# Nanobody edits at the surface of a leafhopper peptidoglycan-recognition protein

The target is peptidoglycan-recognition protein 1-like from Macrosteles quadrilineatus, possibly a single domain of it. The site is a helical face and the loop beside it, and the binder is a 124-residue nanobody.

Target sequence: MYRTLSTQPEKASVVSRAEWGAVEHTGNKPIRHPIIYVFLTINSHAPRCANKEECSRILRDMQDRDMKDGCTDIKYNFLIGDDGTIYEGRGWNFRPHHLDQFPSMDGQMLDFACIGNFRKELRPDAMYDAQWKLLNLGIELKYLAKHAHYW

Starting binder: QVKLEESGGGLVQAGGSLRLSCAASERTVSRYAMAWFRQAPGAEREFVAVIYSSGRRTYYADSVKGRFTISRDNAKVTVYLQMNNLKREDTAVYFCAVSKKRFPTGYKETYDYWGQGTQVTVSS

This is the structural model for those sequences.
Amino acid sequence: MYRTLSTQPEKASVVSRAEWGAVEHTGNKPIRHPIIYVFLTINSHAPRCANKEECSRILRDMQDRDMKDGCTDIKYNFLIGDDGTIYEGRGWNFRPHHLDQFPSMDGQMLDFACIGNFRKELRPDAMYDAQWKLLNLGIELKYLAKHAHYW
Amino acid sequence: QVKLEESGGGLVQAGGSLRLSCAASERTVSRYAMAWFRQAPGAEREFVAVIYSSGRRTYYADSVKGRFTISRDNAKVTVYLQMNNLKREDTAVYFCAVSKKRFPTGYKETYDYWGQGTQVTVSS
């Protein structure tokens, strides 16, 4: 029994769509599991946020803008705030928004974002910790392949 | 081509301490994450601890948190595992590992190079 804390779902630290106030998606497509391509976006167009209330407001604004721009939902599967809190975007079961030149990856791609612009700043340690936890959880729950490729 | 050589294993009584070392043959390993895994007889190889190249970020299996400390010396290209308050359940062959991956995990499949292992035996 090496996983007492891991049997407690990482979802205890993951803020659900309902909790941050997401609206329903308009046509997200399912992922083919296991996910074998992982993409991390470290320069979003959103401001940084330090806590759940602030990040939830920013996520609602992000979702609204993304959907107004033609997306079916907020673009990312998961999002991470300054304090390391993980927010459920499209989750483990729906494809991220991706109009990239890699269409063969769409069905098995996960995309998650750090909230904020980090072009001139290092991400807080808490974001790296959240990244570690999310990836290990994905493998444990069998959503993410153990041999996944990371961009 | 990268060779990893573990040392410091042995027999110790429960409650005791050991320090493991693992030296890498290539200077370039100082740029990669280094980790310890262990394998008890008849079991799968399991994650113990990882330290990223800067030495700032470390992660531990729940079963060893608070008792084990991973550290590294990049000048010597060596990773260490300080094991305190050892228990019978810690008896295993301990393996040093290196990952070239951007985001190594606690799963052995994200590690590229492995040592031959050093035996740690904890007696009651």

Numbering is sequential along each chain, with no antibody scheme applied. The target's helical face runs from Asp125 to Glu140, and the loop from Lys146 to Trp151. The binder's CDR2 starts against Asp125, Tyr128, Asp129 and Trp132, while CDR3 covers the rest of the face and the loop.

All structures and effects come from computational prediction, and none is measured. Each round compares one edit to the binder with the baseline, the best design up to that point.

## CDR2 near target Asp125

In round 1, Arg57His likely makes the binder tighter than the starting design. Arg57 only packs on target Tyr128, whereas histidine keeps that contact and adds a hydrogen bond to target Asp125. The compact, polar ring appears well placed to serve both neighbors, and the edit enters the baseline.

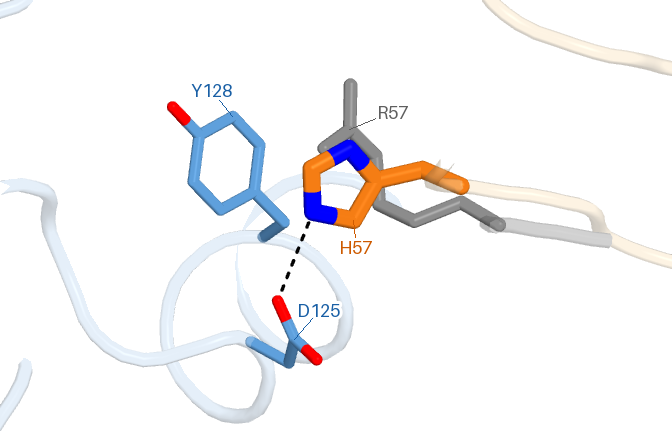
Arg57His beside target Asp125 and Tyr128, with the old side chain gray, the new one orange and target residues blue. Here and below, any dashes link polar atoms that lie close in one sampled model; the discussion ignores those that don't recur across predictions.

## Around target Trp132

Should Pro104Lys be adopted in round 2, the target is expected to be held far more weakly. Pro104, in CDR3, only grazes target Trp132, and the variant cannot be placed reliably on the target. Proline restricts the backbone, so its role may be to shape the loop. It stays.

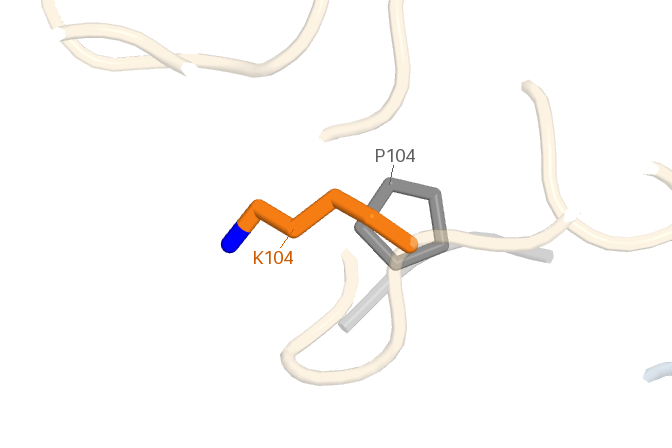
Pro104Lys, with the variant laid onto the earlier pose and no target residue near enough to draw.

The predicted outcome of Val50Ala in round 3 is a loss of binding. Both side chains at this CDR2 position touch target Trp132, and binder Tyr52 now does too. Alanine probably covers less of the indole ring than valine does, so Val50 is retained.

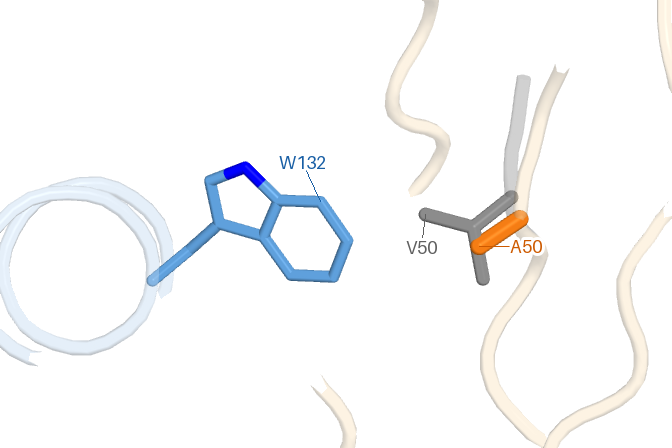
Val50Ala beside target Trp132.

## CDR3 near target Ile139 and Lys146

In terms of predicted binding, Tyr107Val in round 4 is a large step backward. Tyr107 packs on target Asn136, Ile139 and Lys146. Valine keeps the last two but loses Asn136, and a new contact between binder Phe103 and target Tyr128 does not compensate. A broad ring may suit this surface better than a short branch.

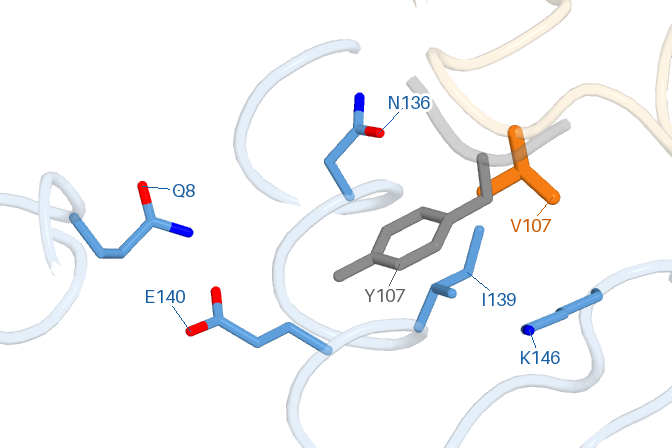
Tyr107Val among target Asn136, Ile139, Glu140 and Lys146.

With Tyr107Gly, in round 5, the modelled binder grips the target far worse. Glycine removes the side chain that lies on target Asn136, Ile139 and Lys146, and no dependable binding arrangement emerges. Lost packing and a more flexible loop could both contribute. Tyr107 remains.

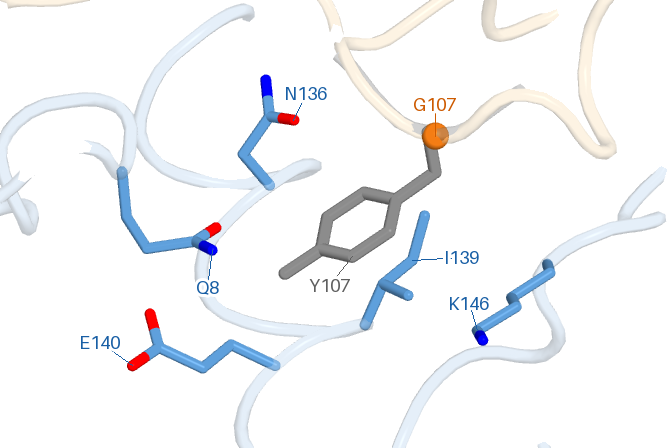
Tyr107Gly laid onto the earlier pose, near target Asn136, Ile139 and Lys146.

## CDR2 near target Asp129

In round 6, Tyr59Val likely makes the binder looser. Tyr59 hydrogen-bonds to target Asp129 and the backbone of Tyr128, and packs on Asp129 and Trp132. Valine, shorter and without a hydroxyl, keeps only the Trp132 contact, which plausibly explains the loss.

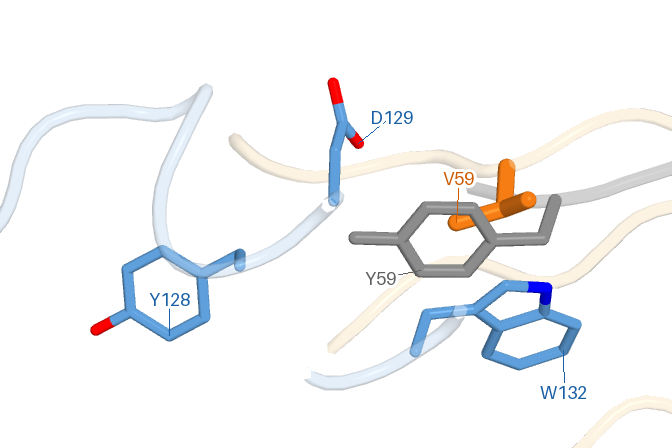
Tyr59Val beside target Tyr128, Asp129 and Trp132.

Should Tyr59Arg be adopted in round 7, the predicted hold on the target weakens greatly. Arginine could in principle pair with target Asp129, but the complex is too uncertain to assign contacts. Complementary charge seems no substitute for tyrosine's combination of ring and hydroxyl, and Tyr59 stays.

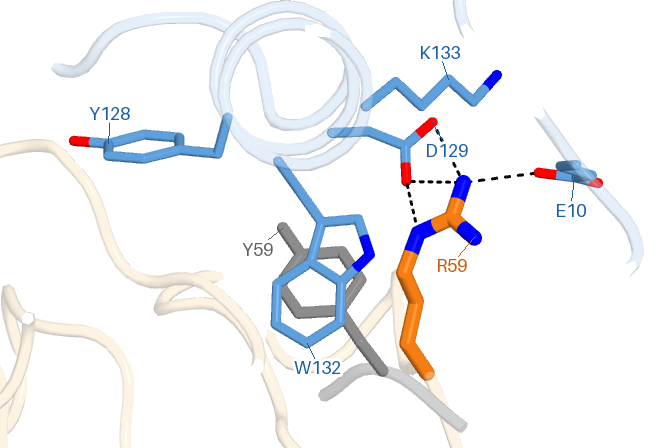
Tyr59Arg laid onto the earlier pose, near target Tyr128, Asp129, Trp132 and Lys133.

## The middle of the helical face

The computed outcome of Phe103Arg in round 8 is weaker binding. In the baseline, this CDR3 phenylalanine packs on target Leu40 and Gln131. Arginine hydrogen-bonds to Gln131 and touches Leu135 and Tyr150, but loses Leu40 and comes close to target Arg123. Repulsion between like charges in partly nonpolar surroundings may outweigh the new bond, and the edit is dropped.

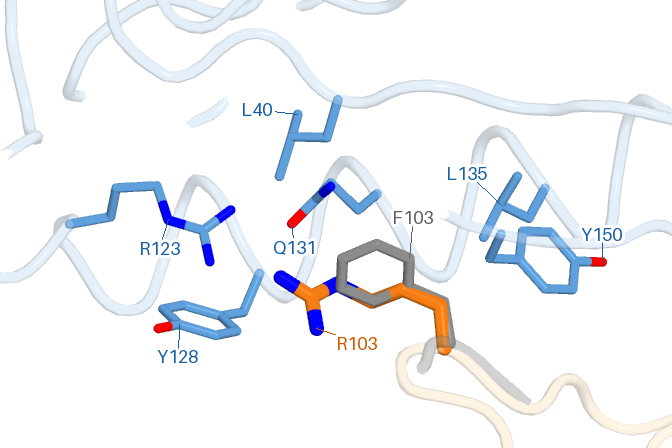
Phe103Arg among target Leu40, Arg123, Gln131, Leu135 and Tyr150.

In terms of predicted binding, Gly106Ala in round 9 improves on the baseline. The backbone hydrogen bond from this CDR3 position to target Asn136 persists, and the added methyl group packs on target Trp132. It probably fills a small gap and may also steady the loop. Ala106 joins His57 in the baseline.

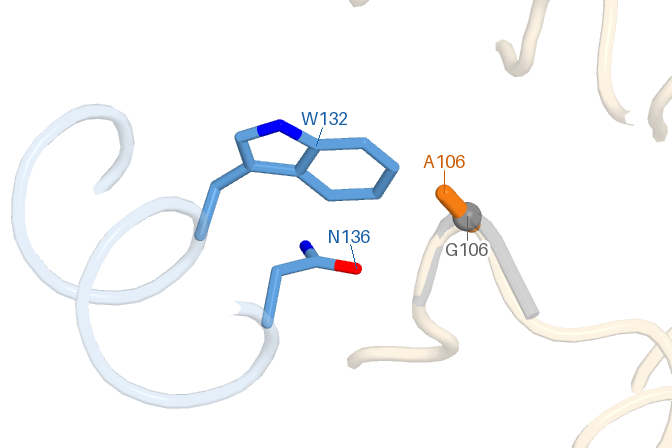
Gly106Ala beside target Trp132 and Asn136.

With Tyr52Arg, in round 10, the binder is predicted to grip the target worse. Both residues at this CDR2 position pack on target Tyr128, so the contacts alone do not explain the loss. An aromatic ring may make a better partner than a flexible, charged chain. Tyr52 is kept.

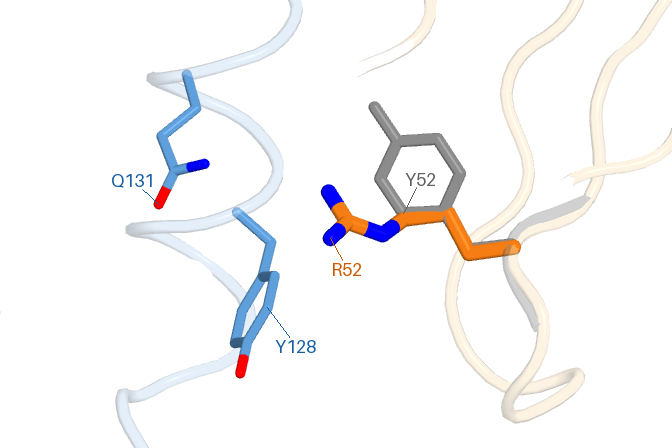
Tyr52Arg near target Tyr128 and Gln131, with the old binder laid onto the new pose.

## CDR3 around target Leu135 and Ile139

In round 11, Thr105Ile likely makes the binder much looser. Thr105 packs on target Ile139, and isoleucine extends that to Trp132, Leu135 and Asn136. However, binder Tyr52 loses its contact with target Tyr128. The larger side chain may crowd the helix and unsettle the fit elsewhere, so the edit is discarded.

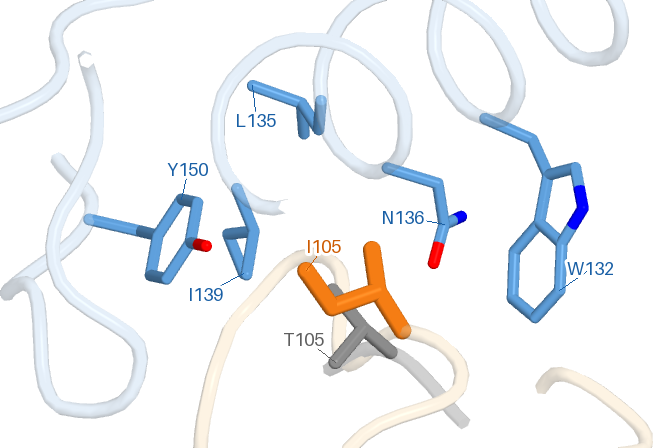
Thr105Ile among target Trp132, Leu135, Asn136 and Ile139.

Should Thr105Ser be adopted in round 12, the target is expected to be held more tightly. Serine packs on target Leu135 instead of Ile139. Binder Lys101 also moves from target Tyr150 to His149, and binder Thr110 reaches target His147. Removing a methyl group may let CDR3 settle more comfortably, and Ser105 is carried forward.

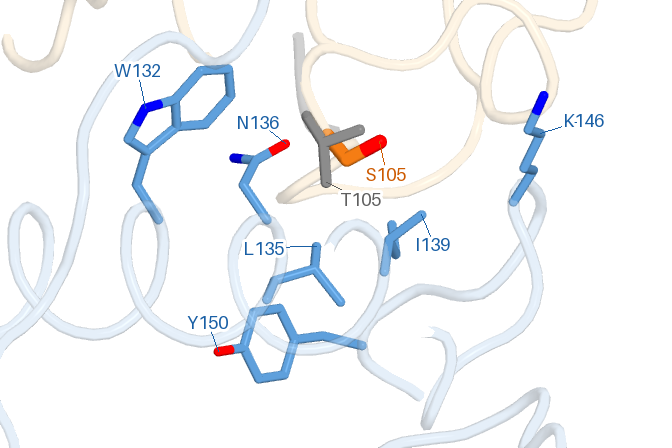
Thr105Ser among target Leu135, Asn136, Ile139 and Tyr150.

The predicted outcome of Tyr107Val, tried on this updated baseline in round 13, is a large loss. Tyrosine and valine both touch target Ile139 and Lys146, although binder Tyr52 leaves target Tyr128. The local contacts do not account for the drop, but its recurrence suggests that the area of the ring matters. Tyr107 stays.

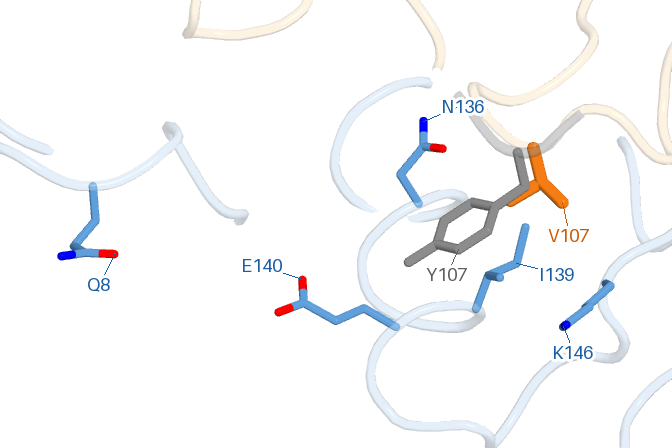
Tyr107Val on the updated baseline, near target Asn136, Ile139 and Lys146.

## The aromatic residues of the site

In terms of modelled binding, Val50Phe in round 14 is a large step backward. Phenylalanine still packs on target Trp132, but the binder shifts position. Binder Tyr52 gains a hydrogen bond to target Gln131, and binder Arg102 engages target Trp151. Meanwhile binder Lys101, Phe103 and Ser105 lose target His149, Tyr128 and Leu135, respectively. Since alanine also fares worse, the space seems sized for valine, which remains.

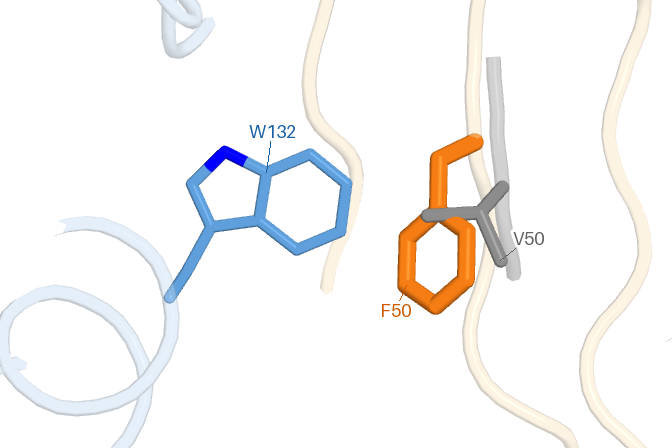
Val50Phe beside target Trp132.

With Phe103Trp, in round 15, the predicted grip is about the same. Phe103 now packs on target Tyr128, Gln131 and Tyr150, and tryptophan keeps all three while adding Leu40. There appears to be room for a larger ring but no benefit from it, so the baseline retains Phe103.

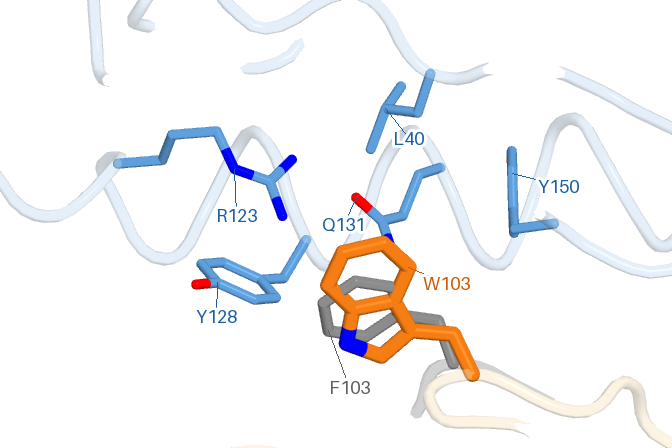
Phe103Trp among target Leu40, Tyr128, Gln131 and Tyr150.

## CDR3 beside target Asn136

In round 16, Ser105Gln likely makes the binder far looser. Serine touches only target Leu135, while glutamine adds Trp132, Ile139 and a hydrogen bond to Asn136. Elsewhere, binder Tyr52 loses target Tyr128, binder Tyr59 loses its bond to the target Asp129 backbone, and binder Lys101 loses target His149. As with isoleucine, local bulk seems to disturb the wider interface, and the edit is not kept.

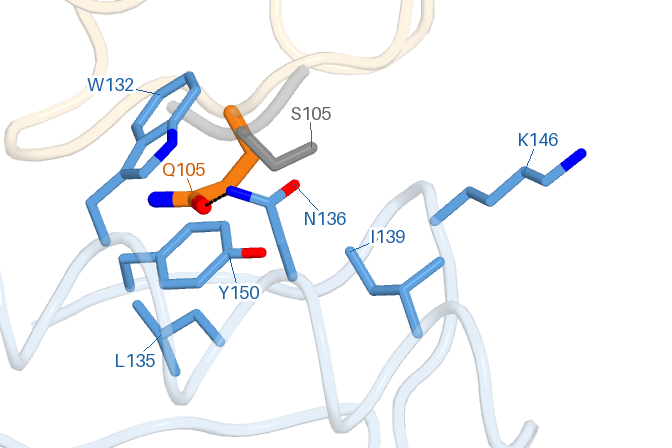
Ser105Gln among target Trp132, Leu135, Asn136 and Ile139.

## The resulting interface

The best design is Arg57His/Thr105Ser/Gly106Ala. It is predicted to bind far better than the starting nanobody, and its interface is modelled with confidence.

Final binder: QVKLEESGGGLVQAGGSLRLSCAASERTVSRYAMAWFRQAPGAEREFVAVIYSSGRHTYYADSVKGRFTISRDNAKVTVYLQMNNLKREDTAVYFCAVSKKRFPSAYKETYDYWGQGTQVTVSS

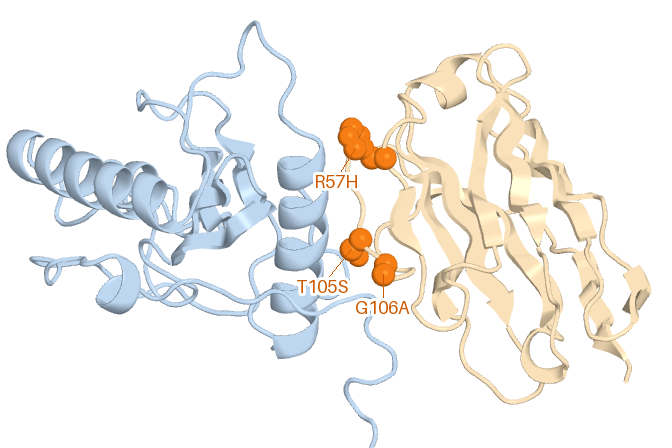
The final complex, with the target pale blue, the binder pale orange and the side chains changed from the start as orange spheres.

The predictions favor a closely fitted cover for target Trp132, provided by binder Phe47 from the framework, Val50, Tyr59 and Ala106. Position 50 favors valine over both a smaller and a larger side chain, and position 106 favors a methyl group over none.

Near target Asp125, Tyr128 and Asp129, they favor rings: tyrosine at binder position 52, and hydrogen-bonding histidine and tyrosine at 57 and 59. Binder Arg56 forms a salt bridge with target Asp125, though no edit tests its contribution.

In the binder's CDR3, the predictions favor an aromatic residue at 103, proline at 104, a small serine at 105, and tyrosine at 107 against target Ile139 and Lys146. They disfavor arginine in place of the rings at 52, 59 and 103, trimming Tyr107, and bulk at 50 or 105, even where a larger side chain brings new contacts.